# Antibody Fv design against a bacterial PIN domain-containing protein

Target, a bacterial PIN domain-containing protein: MKSVYLIDSVILIDHLNGIKEATDWLLKNSERSVISVISRAEILAGIDQIDLKSTRLFLNTFQCYSIDEKIADKAAELRKKFRWKLPDAFQAAFAELNKISLVTRNTKDFRPEKHAFVFIPYTL

Starting Fv, with heavy and light chains each numbered sequentially: VH: QVHLQQSGAELMKPGASVKISCKATGYTYTNGVTEWVKQRPGHGLEWLGEIETSNGAAHYNEKFKGKATFTTDTSSNTAYMQLSSLTSEDSAVYYCSRVNVLRGYYYWGQGTSVTVSS VL: DIVMTQATPSIPVTPGESVSISCRSNKSLENFRFFGHMYWFLQRPGQSPRLLIFRVDARASGVPDRFSGSGSGTAFTLRISRVEAADVGIYFCLQTVQEPDTFGAGTKLELK

All structures and effects on binding are computed estimates that have not been tested by experiment.

## Around target Lys53, Arg56 and Asn60

The first variant is heavy Glu50Val, at a CDR-H2 glutamate that forms salt bridges with target Lys53 and Arg56. Computed against the parent sequence, the outcome is negative for binding. The model cannot place this variant on the target with confidence. Valine has no charge to offer these basic side chains, which probably explains the loss.

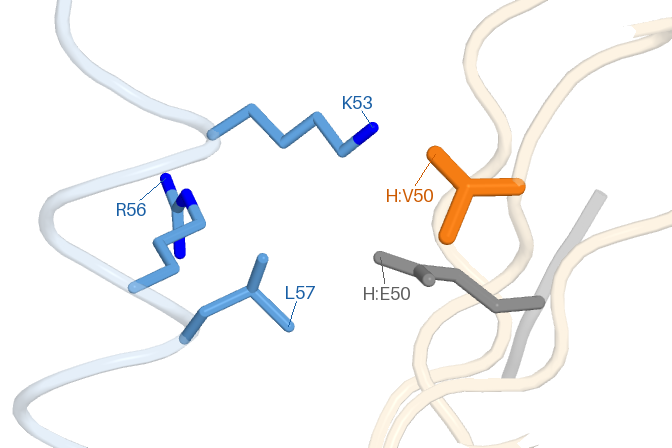
Heavy Glu50Val with target Lys53, Arg56 and Leu57, showing the old side chain in gray, the new one in orange and target residues in blue. Throughout, dashed lines are the polar contacts of just the one model drawn; the description keeps to bonds found in a majority of the models.

Light Phe34Gly/Val97Lys changes a CDR-L1 ring that rests against target Ser54 and a CDR-L3 valine whose backbone hydrogen-bonds to the same serine. The pair appears beneficial to predicted binding and becomes the parent sequence. Light Gly34 has no lasting contact, light Lys97 lies against target Ile50, and heavy Asn31 loses its hydrogen bond to the target Phe62 backbone. The lysine's longer reach or the removal of a bulky ring could be responsible, since neither is tried alone.

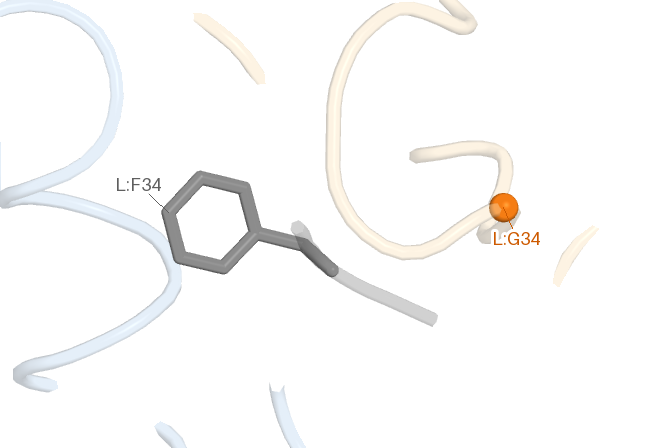
Light Phe34Gly, with the old binder laid onto the new pose and no target residue close enough to be drawn.

In heavy His59Lys/light Asn31Val, the CDR-H2 histidine starts out hydrogen-bonded to and nestled against target Arg56, while the CDR-L1 asparagine only grazes target Asp51. Against the parent sequence, the variant is predicted to lose heavily on binding. No reliable pose emerges. A lysine beside an arginine may be repelled, though the valine could also disturb its loop.

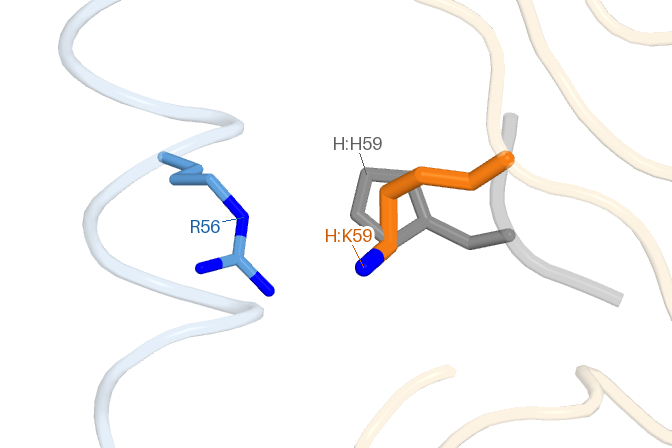
Heavy His59Lys with target Arg56.

Heavy Gly32Tyr adds a ring in CDR-H1, where the glycine makes a backbone-to-backbone hydrogen bond with target Asn60. The computed outcome is strongly negative for binding relative to the parent sequence. The model settles on no trustworthy arrangement of the complex. Such a close backbone approach probably leaves little room for a side chain, and the loop may also need glycine's conformational freedom.

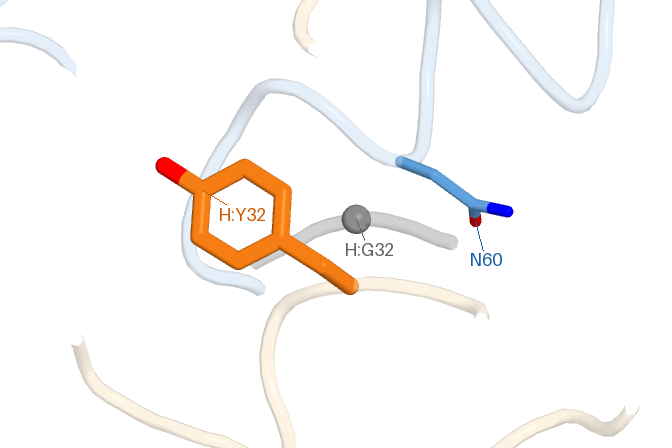
Heavy Gly32Tyr with target Asn60.

## The helix face at target Leu57 and Thr61

Light Thr96Leu replaces a CDR-L3 threonine that only brushes target Lys53. The change appears beneficial to binding in the model and is carried forward. The leucine reaches target Leu57, although light Glu99 gives up its salt bridge with target Lys53. Extending a nonpolar side chain to cover an exposed leucine plausibly outweighs that loss.

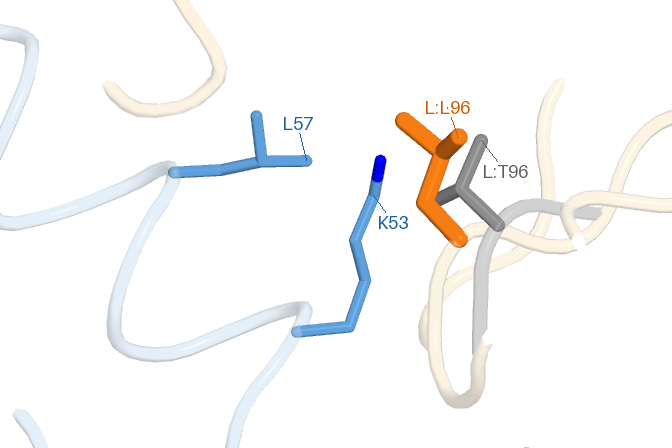
Light Thr96Leu with target Lys53 and Leu57.

Heavy Asn100Tyr alters a CDR-H3 residue that sits against target Thr61. Against the parent sequence, it is expected to lose on binding. The tyrosine finds no stable partner. Heavy Leu102 shifts from target Phe58 to Thr61, heavy Arg103 loses its packing against target Glu31, and heavy Glu52 loses its packing against target Arg56. The ring seems too large for this position and may push the loop out of place.

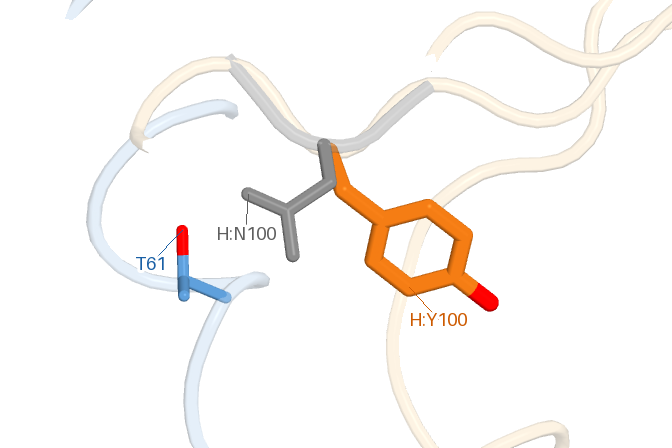
Heavy Asn100Tyr with target Thr61.

Heavy Val33Leu/Val101Leu enlarges both valines that meet target Leu57. Heavy Val33, in CDR-H1, also touches target Asn60, and heavy Val101, in CDR-H3, touches target Phe58. The computed result is strongly negative for binding. Heavy Leu33 keeps the same partners, but heavy Leu101 loses target Phe58. Further away, heavy Glu52 loses its salt bridge with target Arg56, heavy Asn31 leaves target Phe62, and light Phe35 picks up target Gly18. The extra bulk at either position may wedge a snug interface apart.

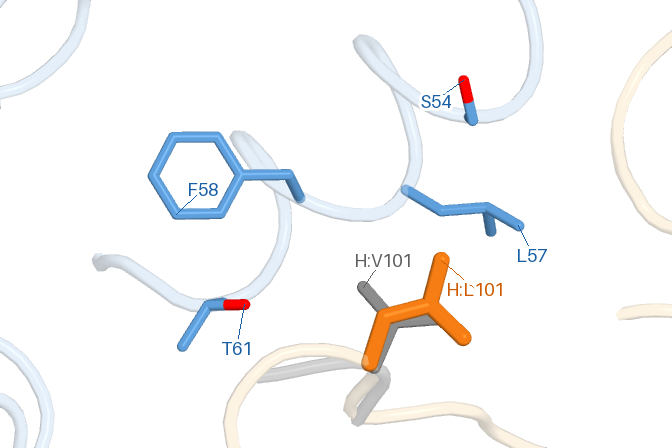
Heavy Val101Leu with target Ser54, Leu57, Phe58 and Thr61.

Heavy Val33Leu/Asn100Gly pairs the same change beside target Leu57 and Asn60 with removal of the side chain that meets target Thr61. It appears severely detrimental to predicted binding. The complex can no longer be modeled with confidence. Heavy Val33Leu is common to this variant and the previous one, which makes it a suspect, but a glycine could independently loosen CDR-H3.

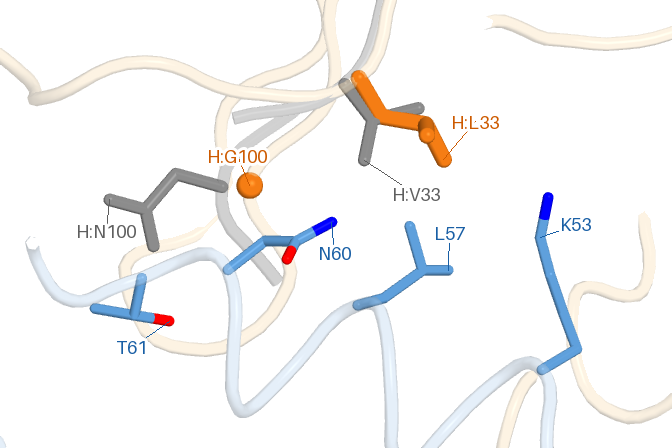
Heavy Val33Leu/Asn100Gly with target Lys53, Leu57, Asn60 and Thr61.

## The light-chain loops and their surroundings

Light Phe35Leu trims a CDR-L1 residue that lies against target His15 and Leu16. Against the parent sequence, it likely ties on modeled binding, so the phenylalanine stays. The leucine keeps target Leu16 and lets go of His15. A smaller nonpolar side chain seems sufficient at this patch.

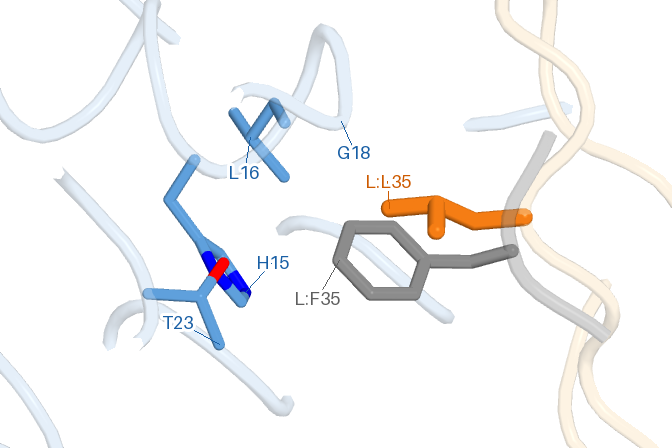
Light Phe35Leu with target His15, Leu16, Gly18 and Thr23.

Light His37Ala removes a CDR-L1 imidazole that touches target Ser54. The computed outcome is flat for binding, and the parent sequence is retained. Alanine makes no persistent contact, which suggests that the histidine's contact adds little in this background.

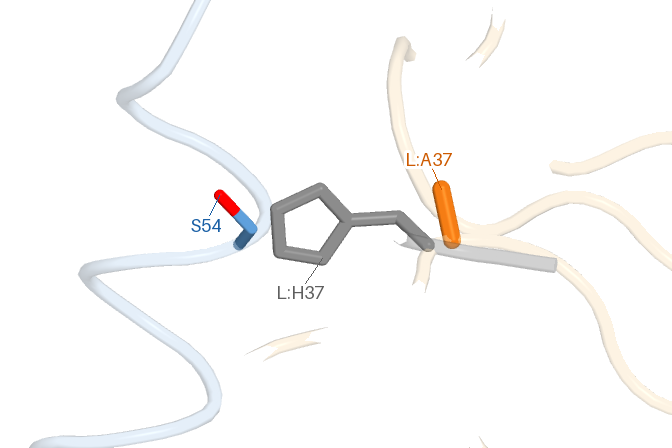
Light His37Ala with target Ser54.

Heavy Gly32Asp/light Phe35Trp changes the glycine whose backbone bonds to target Asn60, along with the ring beside target His15 and Leu16. The combination appears detrimental to binding in the model. The aspartate only skims target Asn60, without the backbone hydrogen bond, while the tryptophan keeps target His15 and trades Leu16 for Thr23. The missing bond fits the idea that heavy position 32 needs glycine, though the larger ring may share the blame.

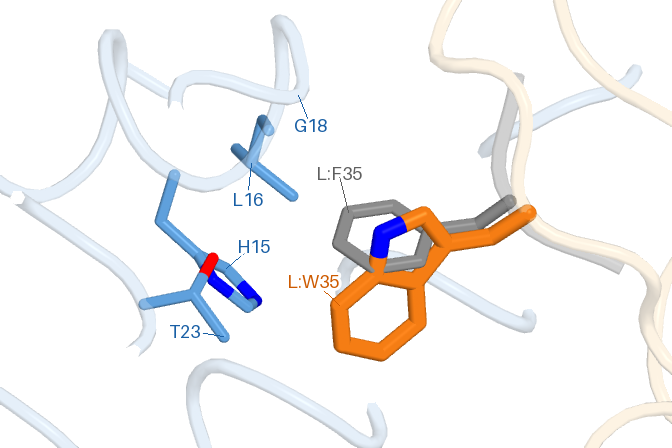
Light Phe35Trp with target His15, Leu16, Gly18 and Thr23.

Light Leu96Trp/Asp101Lys affects CDR-L3, where the leucine covers target Leu57 and the aspartate forms a salt bridge with target Lys53. Against the parent sequence, it is predicted to lose on binding by a wide margin. The model gives no dependable placement. The charge reversal would set lysine against lysine, and tryptophan may overfill the space beside the helix, so either change could be the cause.

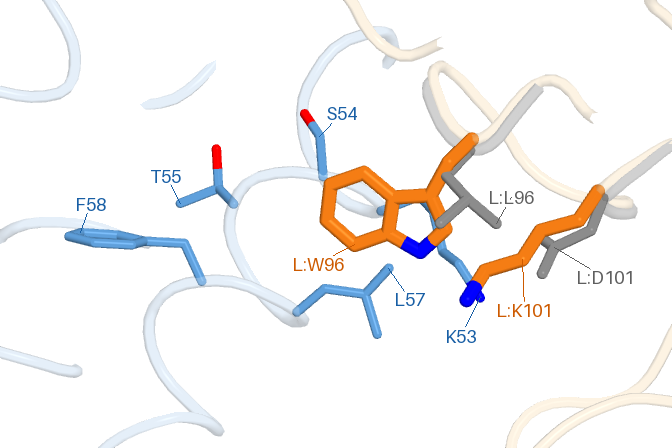
Light Leu96Trp/Asp101Lys, laid onto the earlier design's pose, with target Lys53, Ser54, Thr55, Leu57 and Phe58.

## Around target Glu31, Arg40 and Arg56

Heavy Asn100Asp/Tyr105Arg changes the CDR-H3 asparagine against target Thr61 and a tyrosine in the same loop that has only a glancing contact with target Glu31. The computed outcome is positive for binding, and this becomes the parent sequence. The aspartate still meets target Thr61, and the arginine forms a salt bridge with target Glu31. Heavy Arg103 moves its backbone-directed hydrogen bond from target Leu27 to Ser30, heavy Asn31 gains one to the target Asn60 backbone, and heavy Glu52 loses contact with that asparagine. The new charge pair is an appealing explanation, but no variant separates it from the aspartate's effect.

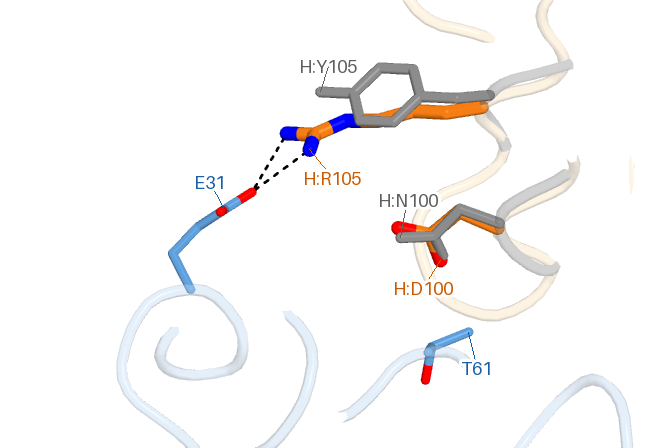
Heavy Asn100Asp/Tyr105Arg with target Glu31 and Thr61.

Heavy Glu52Tyr/light Phe35Leu replaces a CDR-H2 glutamate that forms salt bridges with target Arg40 and Arg56, together with the phenylalanine now resting on target His15. It appears detrimental to predicted binding. The tyrosine manages only a hydrogen bond to target Arg56, and the leucine lightly touches target His15 and Leu16. Heavy Asn31 and Gly32 lose hydrogen bonds to the target backbone at Asn60 and Thr61, while light Leu96 gains a backbone bond with target Ser54. Since light Phe35Leu is neutral in the earlier background, the lost charge is the likelier cause.

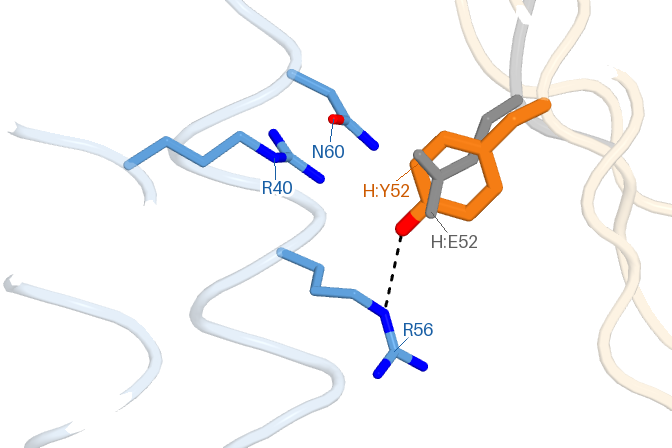
Heavy Glu52Tyr from the paired variant, with target Arg40, Arg56 and Asn60.

Heavy Glu52Tyr alone replaces that same partner of target Arg40 and Arg56. Against the parent sequence, it too is expected to lose on binding. The tyrosine hydrogen-bonds to both arginines and lies against target Arg40 and Asn60. However, heavy Asn31, heavy Gly32 and light Asn31 lose hydrogen bonds to the target backbone at Thr61, Asn60 and Leu16, respectively. This change is therefore enough to lower predicted binding, probably because a bulky neutral ring is a poor substitute for a carboxylate between arginines.

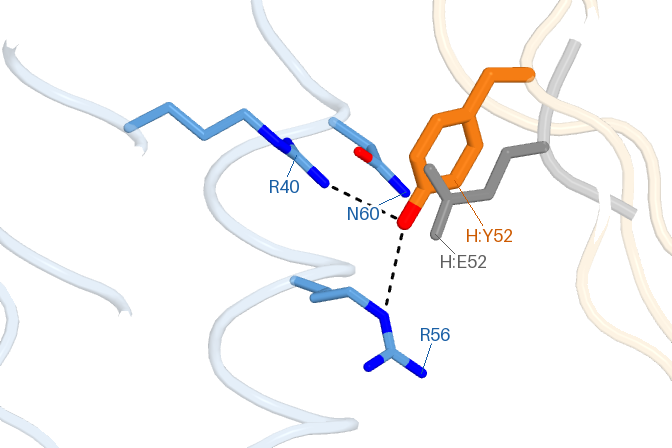
Heavy Glu52Tyr as a single change, with target Arg40, Arg56 and Asn60.

Heavy His59Glu/light Leu96Ile changes the histidine against target Arg56 and the leucine against target Leu57. The computed outcome is strongly negative for binding. Despite its complementary charge, the glutamate holds no contact, and the isoleucine only grazes target Lys53 and Leu57. Heavy Asn31 shifts its hydrogen bond from the target Thr61 backbone to that of Phe62 and stops packing against Phe62 and Gln63. With both lysine and glutamate faring badly at heavy position 59, the ring's shape may matter more than charge, though neither is tried alone. Isoleucine's earlier branching may also shorten its reach.

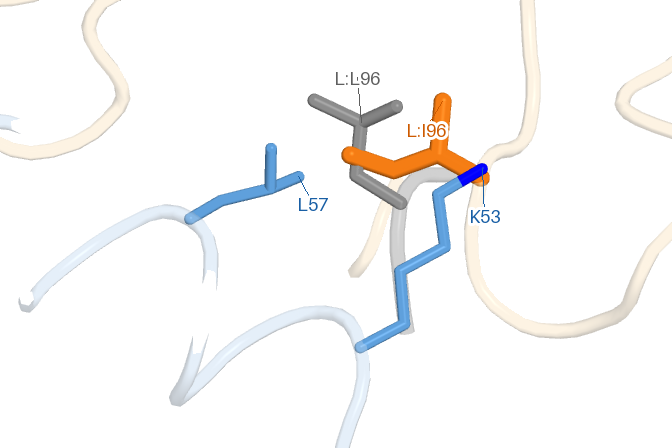
Light Leu96Ile with target Lys53 and Leu57.

Heavy Arg103Tyr replaces a CDR-H3 arginine that lies along target Ser30 and Glu31, hydrogen-bonding to the serine and forming a salt bridge with the glutamate. The change appears severely detrimental to modeled binding. The tyrosine contacts and hydrogen-bonds to target Leu27 and Ser30 but leaves Glu31. Heavy Asp100 loses target Thr61 and heavy Leu102 loses target Phe58, while light Phe32 gains target Ile47. The arginine probably anchors the loop through its charge and reach in a way the ring cannot.

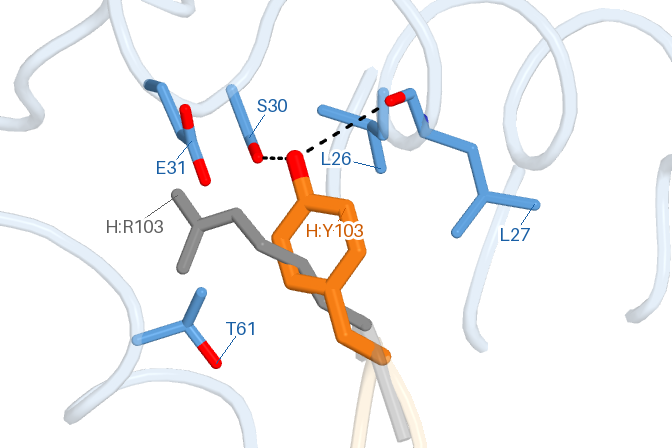
Heavy Arg103Tyr with target Leu26, Leu27, Ser30, Glu31 and Thr61.

## The interface as a whole

The best design carries heavy Asn100Asp/Tyr105Arg and light Phe34Gly/Thr96Leu/Val97Lys. It is predicted to bind far better than the starting Fv, with moderate confidence in the modeled interface.

Its sequence is: VH: QVHLQQSGAELMKPGASVKISCKATGYTYTNGVTEWVKQRPGHGLEWLGEIETSNGAAHYNEKFKGKATFTTDTSSNTAYMQLSSLTSEDSAVYYCSRVDVLRGRYYWGQGTSVTVSS VL: DIVMTQATPSIPVTPGESVSISCRSNKSLENFRGFGHMYWFLQRPGQSPRLLIFRVDARASGVPDRFSGSGSGTAFTLRISRVEAADVGIYFCLQLKQEPDTFGAGTKLELK

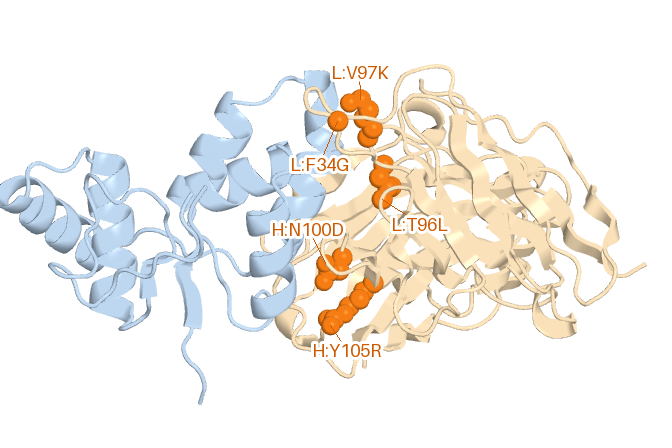
The whole final complex, with the target in pale blue, the binder in pale orange and side chains that differ from the start as orange spheres.

The predictions favor a nonpolar center surrounded by matched charges. Target Leu57 and Phe58 form that center, covered by heavy Val33, Val101 and Leu102 and light Leu96. Fit seems to count for more than size: leucine improves on threonine at light position 96, while variants that enlarge the heavy-chain valines fare much worse.

On the basic side, the models favor carboxylates. Heavy Glu35, heavy Glu50 and light Asp101 pair with target Lys53, heavy Glu52 with target Arg40 and Arg56, and light Glu99 with target Arg56, which also rests against heavy His59. The target's acidic residues suit long basic side chains, with heavy Arg103 and Arg105 at target Glu31 and light Lys97 now forming a salt bridge with target Asp51.

Near target Asn60 and Thr61, the predictions favor glycine at heavy position 32 and a compact polar residue at heavy position 100. Light positions 35 and 37 tolerate leucine and alanine, respectively, with no predicted gain. The changes to avoid are those that remove or reverse the paired charges, crowd the target helix, or put tyrosine in place of a salt bridge, even when the tyrosine makes new contacts.